# Designing a minibinder against NosL

The site on NosL, a nitrous oxide reductase accessory protein from Pseudomonadota, posed a problem of mixed chemistry. Aromatic rings, polar groups and charged side chains lay close together across its loops, strands and helices, and a 63-residue minibinder had to accommodate them all.

Target sequence: MKRRLFLAGLGAACCSRLLHAQALPKPDRKDLCPVCGMLVAKYPNWLATIVWPDGHAHFFDGAKDMFKFLQDLPKYAPGHRAGEISRILVTDFYNLERIDARQAWYVIGSDVYGPMGHEFVPLASKADAGDFQKEHKGRSVLAFDQISPALVAQVDAGKF

Starting binder: MTFEYFLGMSEEELEEYLREYKRKNPDAPPLSGMGADEEYLDAFRAYRALSRKRLERRRAEAA

Backbone model:
């Protein structure tokens, strides 16, 4: 098989993607969350996404399951490493916009629950997270790097 | 309906929308995001729009 066939196909696809306002990957009606097994398309207001370098994506019905996935890649994505991930996206509460999960702020212990109960509610800025915390009686505001496996387990159990 | 549709409503209109939704759907899940049918998803969008408008008002009061 000659290399030229691969290169020609890839080049055209890349150029098309760069010239448009990027349409973020969207789940199909049948896509399941790899952590909880629920149909992701039923919960568009809670969508979270991991995009890999080859362009394929995993979808989640909330940030909590996304964190479970990220924190146990040997279980959920054997042979993959966190450093390979192209994009991580969550859905901002106030604007319903998909934002960079690594730059987002998360509120736990609020009166807003996700599809699986207690949730890490994503906000686009620290200021938004502080205001959300006040309005919705949130317990804590967290950056992406502050969300440990132990914390995820505590939130899942409602013990935080 | 879209999130932008609800953002075009006033706080009072959103509050009435949510009261009417609850009246029509007394057994519906709380507007915390757990429901999945289209009427629930619209109500949750309205709830998030109301939360945003309250945020905007509080920020204006703090100025």
């Amino acid at each position: 098989m000659k290399r030229r066939l691969f290169l020609a196909g890839l080049g055209a696809a890349c150029c098309s993607r760069l010239l448009h306002a990027q349409a973020l990957p969207k789940p199909d009606r049948k896509d399941l969350c790899p952590v909880c097994g629920m149909l992701v398309a039923k919960y568009p207001n809670w969508l979270a996404t991991i995009v890999w370098p080859d362009g394929h994506a995993h979808f989640f019905d909330g940030a909590k399951d996304m964190f479970k996935f990220l924190q146990d890649l040997p279980k959920y994505a054997p042979g993959h490493r966190a450093g390979e991930i192209s994009r991580i996206l969550v859905t901002d509460f106030y604007n319903l916009e998909r934002i960079d999960a690594r730059q987002a702020w998360y509120v736990i212990g609020s009166d807003v629950y996700g599809p699986m109960g207690h949730e890490f509610v994503p906000l686009a800025s620290k200021a938004d997270a502080g205001d959300f915390q006040k309005e919705h009686k949130g317990r804590s505001v967290l950056a992406f790097d502050q969300i440990s496996p132990a914390l995820v387990a505590q939130v899942d159990a409602g013990k935080f | 309906m879209t999130f932008e549709y609800f953002l075009g409503m006033s706080e009072e209109e959103l509050e009435e929308y949510l009261r009417e939704y609850k009246r029509k759907n007394p057994d519906a899940p709380p507007l915390s995001g757990m429901g999945a049918d289209e009427e629930y998803l619209d109500a949750f969008r309205a709830y998030r729009a109301l939360s945003r408008k309250r945020l905007e008002r509080r920020r204006a009061e703090a100025a």

All structures and binding outcomes here came from computation rather than experiment. Each mutant was made from the best design so far, the baseline, and compared with it.

## 1. R59→E

R59, in the binder's third helix, had no assignable partners because the starting design lacked a reliable pose. With the charge reversed, predicted binding declined. The mutant could not be placed reliably either, so contacts offered no explanation.

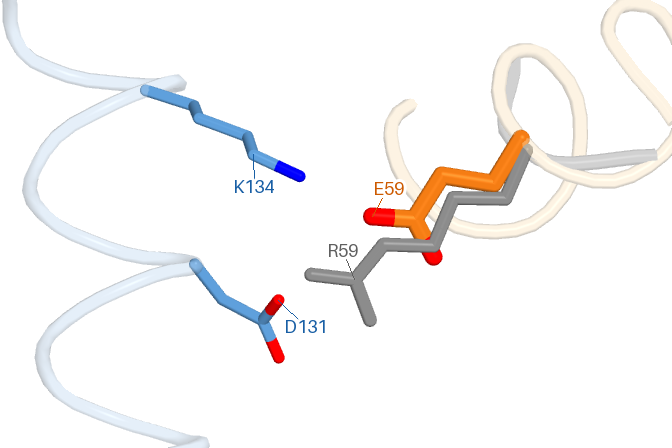
R59→E near target D131 and K134, with the old binder laid onto the new pose (old side chain gray, new one orange, target residues blue). These views use one predicted model apiece and draw its polar contacts as dashes; the text counts only contacts that most of the models share.

## 2. L41→N

L41, also in helix 3, likewise had no known contacts. Modelling L41→N suggested far better binding, and this became the baseline. The asparagine hydrogen-bonded to the backbone of target K42 and rested against P44, while its own backbone bonded to target N45. Its amide probably supplied a polar anchor that leucine could not.

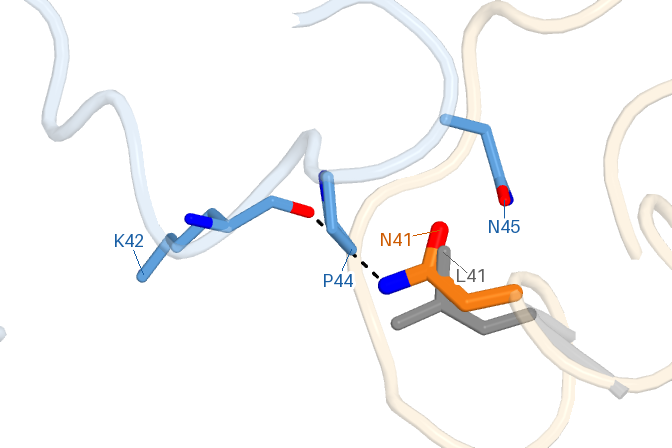
L41→N with target K42, P44 and N45.

## 3. S32→P

Binder loop residue S32 lay against target Y113, sharing a backbone hydrogen bond with it. The change to proline left predicted affinity about the same, and the baseline stood. Proline packed on target V112 instead, and several nearby contacts shifted, so the original bond seemed dispensable.

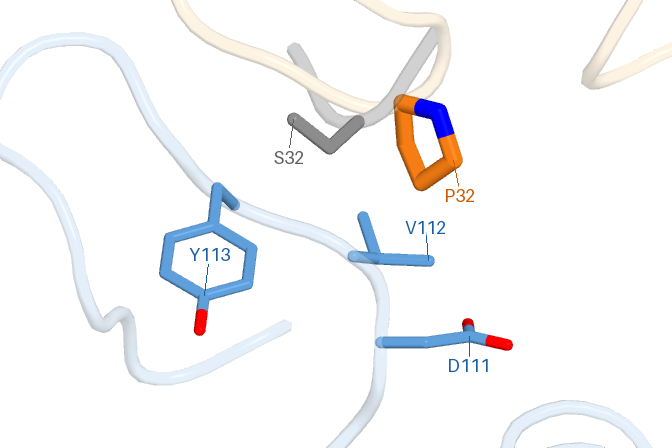
S32→P with target D111, V112 and Y113.

## 4. L55→F

L55, in helix 3, sat against target Y94 and D131. Introducing phenylalanine lowered predicted affinity sharply. No reliable pose remained, perhaps because the rigid ring was too large for the space leucine had filled.

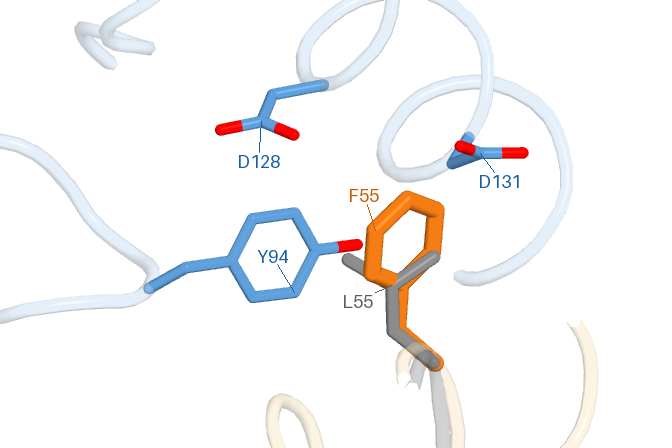
L55→F near target Y94, D128 and D131, with the mutant laid onto the earlier design's pose.

## 5. F44→Y

F44, in helix 3, packed against target N45 and W46. The tyrosine mutant showed a predicted loss of affinity. Its ring kept both contacts, but the backbone bonds from binder G33 to target W46 and binder N41 to target N45 disappeared. Despite new loop contacts, the added hydroxyl may have unsettled the fit.

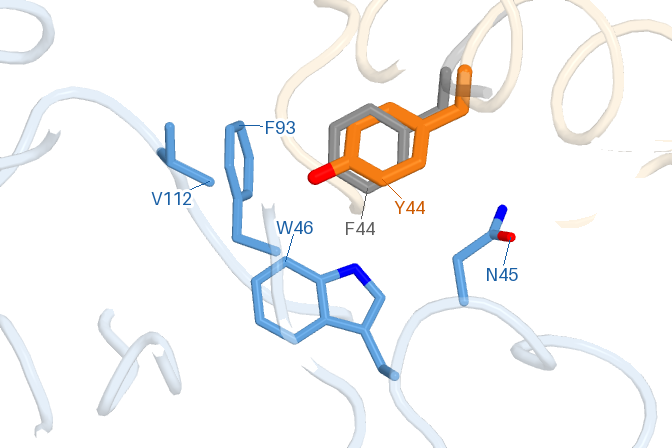
F44→Y with target N45, W46, F93 and V112.

## 6. Y47→F

Y47, in helix 3, both touched and hydrogen-bonded to target H136. Removing its hydroxyl left an about equally good predicted binder, and the change was not kept. Phenylalanine packed on target F93 and H136, suggesting that the hydrogen bond was minor or that packing made up for it.

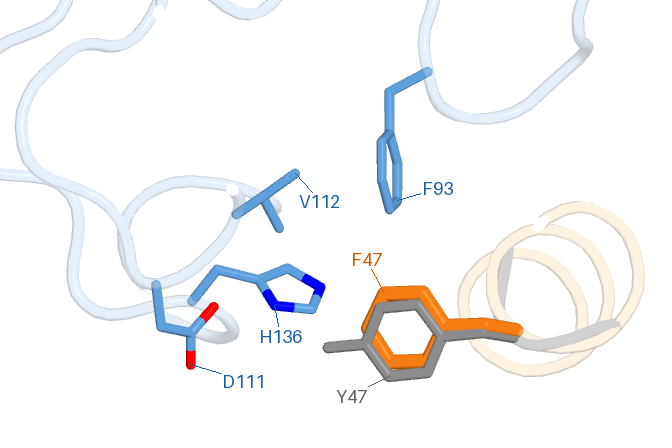
Y47→F with target F93, D111, V112 and H136.

## 7. R58→Y

R58, late in helix 3, formed a salt bridge with target E135. With tyrosine there, predicted binding declined. The ring only grazed target D131 and K134, which was probably poor compensation for the lost charge pair.

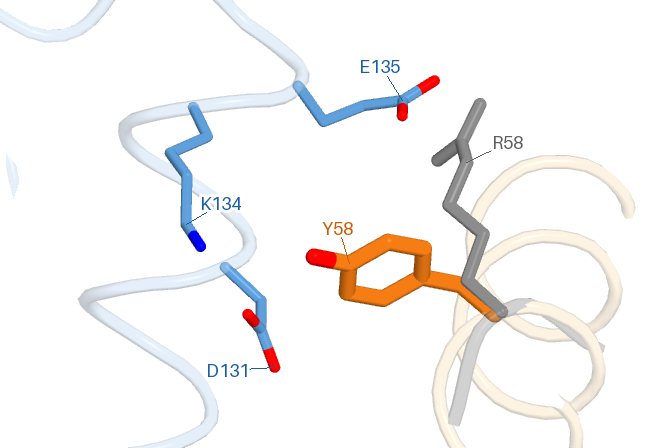
R58→Y with target D131, K134 and E135.

## 8. R59→V

In the baseline, binder R59 formed salt bridges with target D128 and D131. Modelling R59→V suggested far poorer binding, and the pose became uncertain. Valine, like the earlier glutamate, could not pair with these carboxylates, so the position appeared to need positive charge.

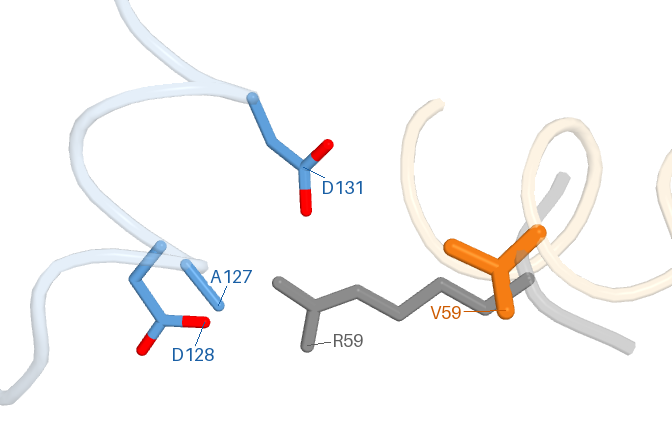
R59→V with target A127, D128 and D131.

## 9. N41→W

Binder N41 held target K42, P44 and N45 through hydrogen bonds and packing. The change to tryptophan greatly decreased predicted affinity. As with the original leucine, no dependable pose emerged, suggesting that a bulky hydrophobic group could not replace the small amide.

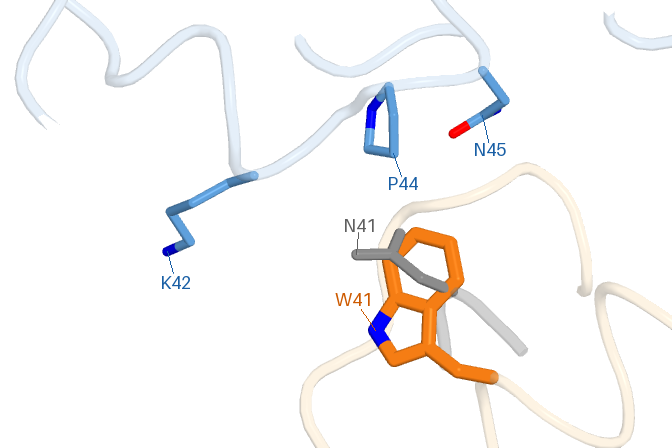
N41→W with target K42, P44 and N45.

## 10. G33→A

Binder loop residue G33 made a backbone hydrogen bond to target W46. Introducing alanine lowered predicted affinity by a wide margin. It merely brushed target Y113, G114 and P115, and binder R48 lost its bond to the backbone of target F93. The loop may have needed glycine's small size or conformational freedom.

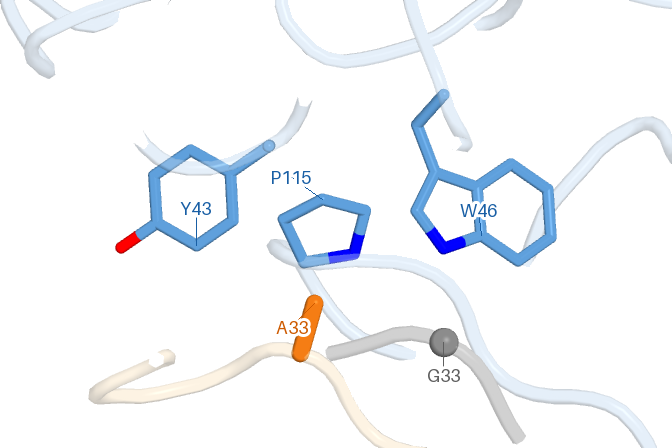
G33→A near target Y43, W46 and P115, with the old binder laid onto the new pose.

## 11. A36→S

A36, in the same binder loop, rested on target K42 and Y43. The serine mutant showed a predicted affinity gain and became the baseline. Serine kept the same partners, while binder Y47 lost its hydrogen bond to target H136, so the contacts did not explain the gain.

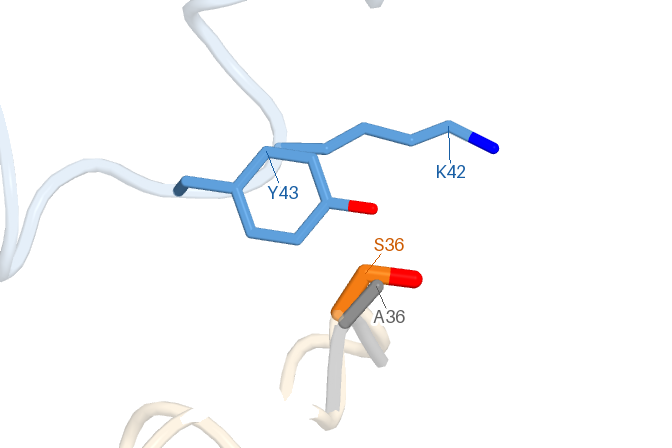
A36→S with target K42 and Y43.

## 12. S36→Q

Binder S36 now lay against target K42 and Y43. Glutamine there left a weaker predicted binder. It kept both contacts and added a hydrogen bond to Y43, but binder R45 lost its bond to target N45. The longer side chain may have fitted less comfortably.

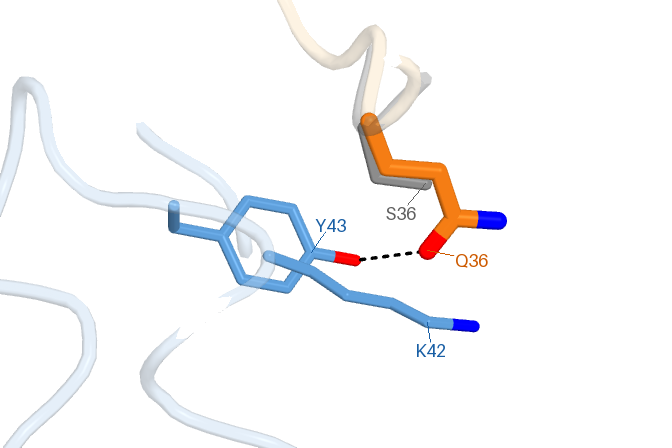
S36→Q with target K42 and Y43.

## 13. F44→D

Binder F44 still lay across target N45 and W46. With aspartate in its place, predicted binding improved, and the change was carried forward. Aspartate hydrogen-bonded to target N45, although binder S32, R45 and Y47 each lost a contact. A short hydrogen-bond acceptor apparently suited this spot better than either aromatic ring.

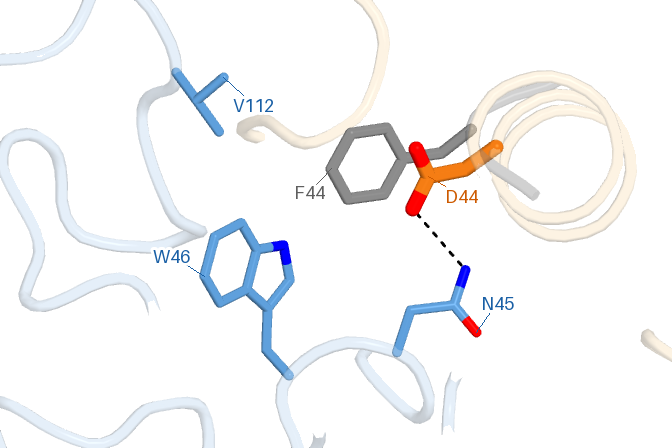
F44→D with target N45, W46 and V112.

## 14. R48→L

R48, in helix 3, hydrogen-bonded to the backbone of target F93 and packed on F93 and L96. Modelling R48→L suggested much poorer binding. The complex lost its reliable pose, probably because leucine had neither arginine's reach nor its hydrogen-bond donors.

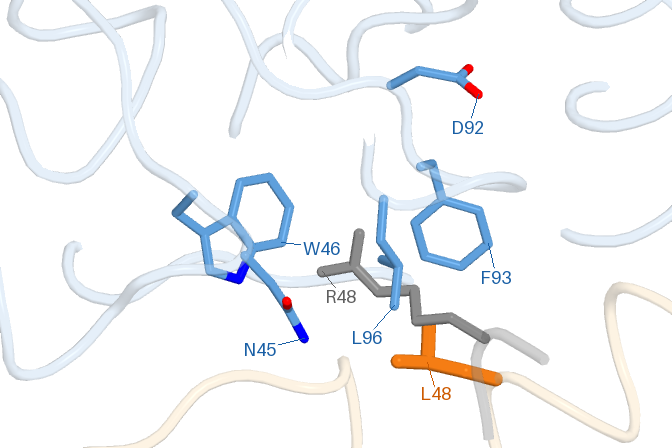
R48→L with target N45, W46, D92, F93 and L96.

## 15. R52→M

R52, one helical turn further on, lay against target Y94 and N95 and hydrogen-bonded to N95. The change to methionine decreased predicted affinity steeply. Both packing contacts survived without the bond, which pointed to arginine's polar, charged tip as the important part.

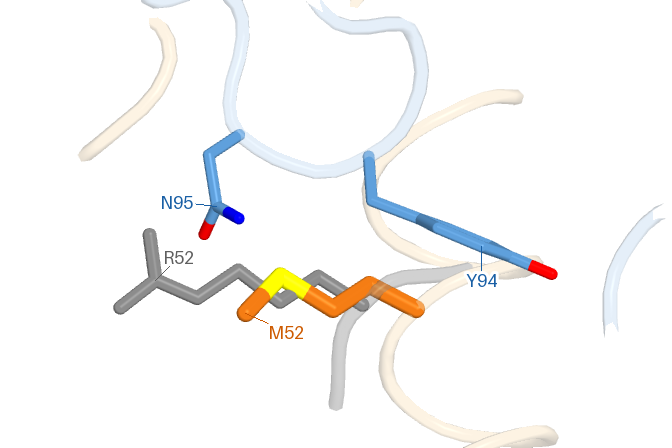
R52→M with target Y94 and N95.

## 16. S36→E

Binder S36 remained in contact with target K42 and Y43. Introducing glutamate lowered predicted affinity. It touched only Y43 and formed no salt bridge with the lysine. Taken with glutamine, this suggested that long side chains fitted poorly here, charged or not.

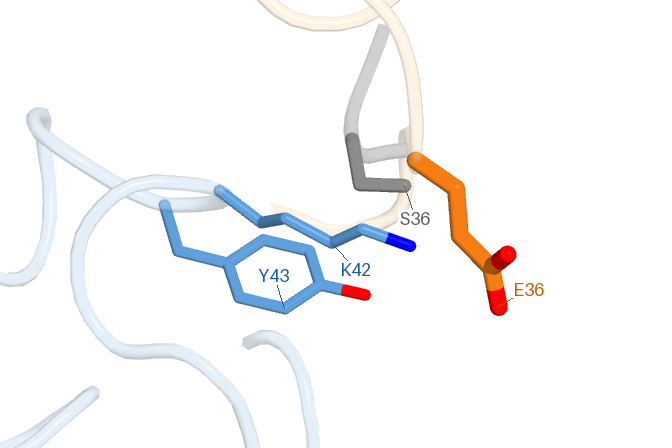
S36→E with target K42 and Y43.

## 17. N41→T

The side chain of binder N41 bonded to the backbone of target K42 and packed on P44. The threonine mutant showed a predicted affinity loss. It kept the P44 contact and the backbone bond to target N45, but lost the K42 bond as other contacts rearranged. Threonine was polar enough to preserve a pose, it seemed, but probably too short to reach K42.

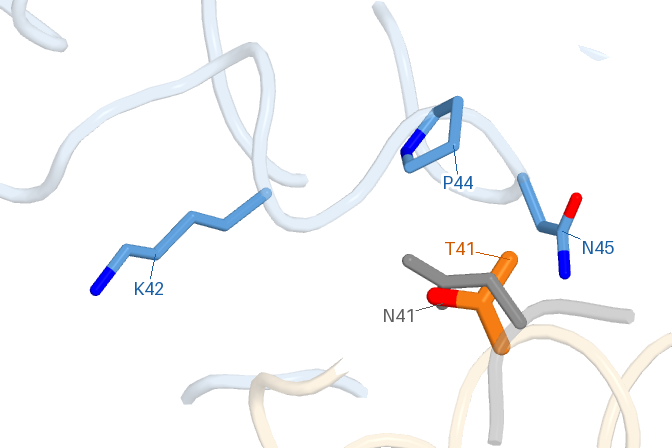
N41→T with target K42, P44 and N45.

## 18. R45→N

Binder R45, in helix 3, leaned on target L96. Asparagine left a roughly equal predicted binder, so arginine stayed. The new side chain hydrogen-bonded to the target's N45 instead, apparently trading one modest contact for another.

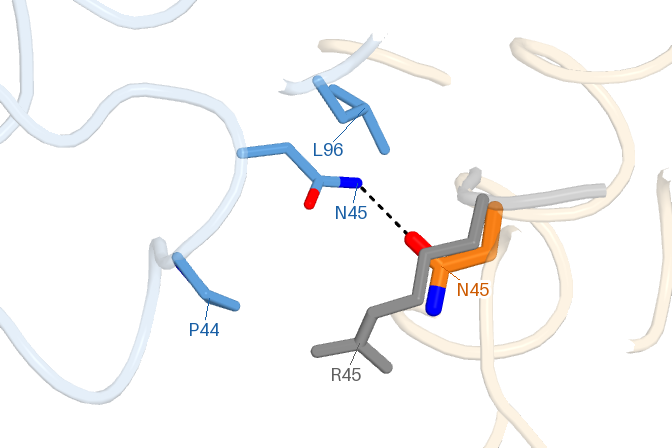
R45→N with target P44, N45 and L96.

## 19. S51→E

S51, in helix 3, touched target Y94. With glutamate there, predicted binding improved, and the mutant became the baseline. Glutamate packed on target F93 and Y94 and hydrogen-bonded to H136. Its length probably let it lie along the rings while reaching the histidine that binder Y47 no longer contacted.

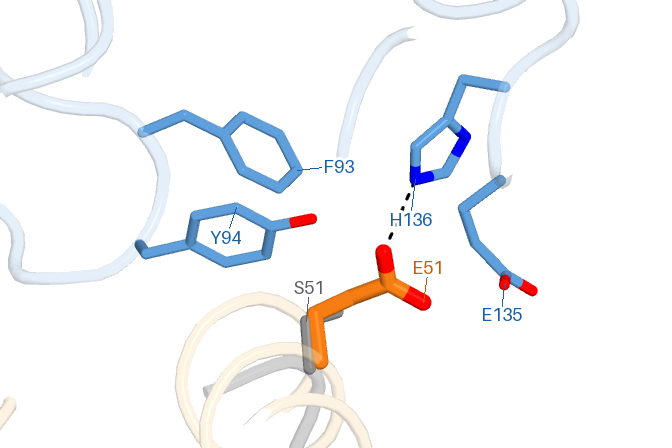
S51→E with target F93, Y94, E135 and H136.

## The final design

The best design carried S36, N41, D44 and E51, from A36→S + L41→N + F44→D + S51→E. It had a confidently modelled interface and was predicted to bind far better than the start.

Final binder: MTFEYFLGMSEEELEEYLREYKRKNPDAPPLSGMGSDEEYNDADRAYRALERKRLERRRAEAA

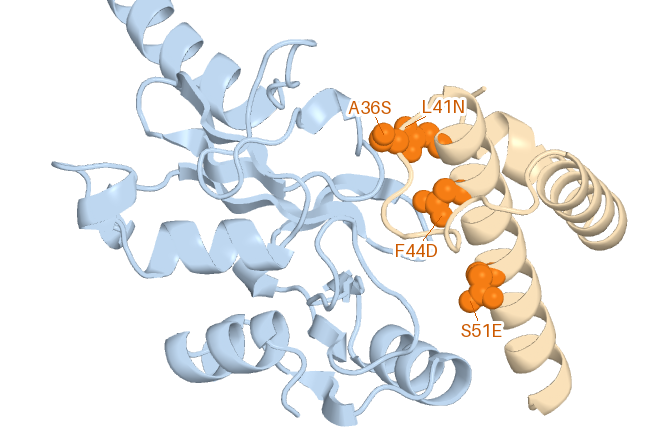
The final complex, with the target pale blue, the binder pale orange and the side chains that differ from the start as orange spheres.

## What NosL wants from a binder

The predictions favored an interface carried mainly by helix 3. At one end, they favored short polar side chains: binder N41 for the backbone of target K42, and binder D44 for target N45. In the middle, long ones fared best, with binder R48, E51 and R52 packing along the target's F93–L96 stretch and hydrogen-bonding to the F93 backbone, H136 and N95, respectively. At the far end, they favored leucine at binder position 55, and arginines at 58 and 59 facing the target's acidic D128, D131 and E135.

In the binder's loop, the predictions favored glycine at 33 and serine at 36, while positions 32, 45 and 47 tolerated the changes tried. They weighed against hydrophobic bulk at 41, rings at 44 and 55, long side chains at 36, and removing the positive charge at 48, 52, 58 or 59.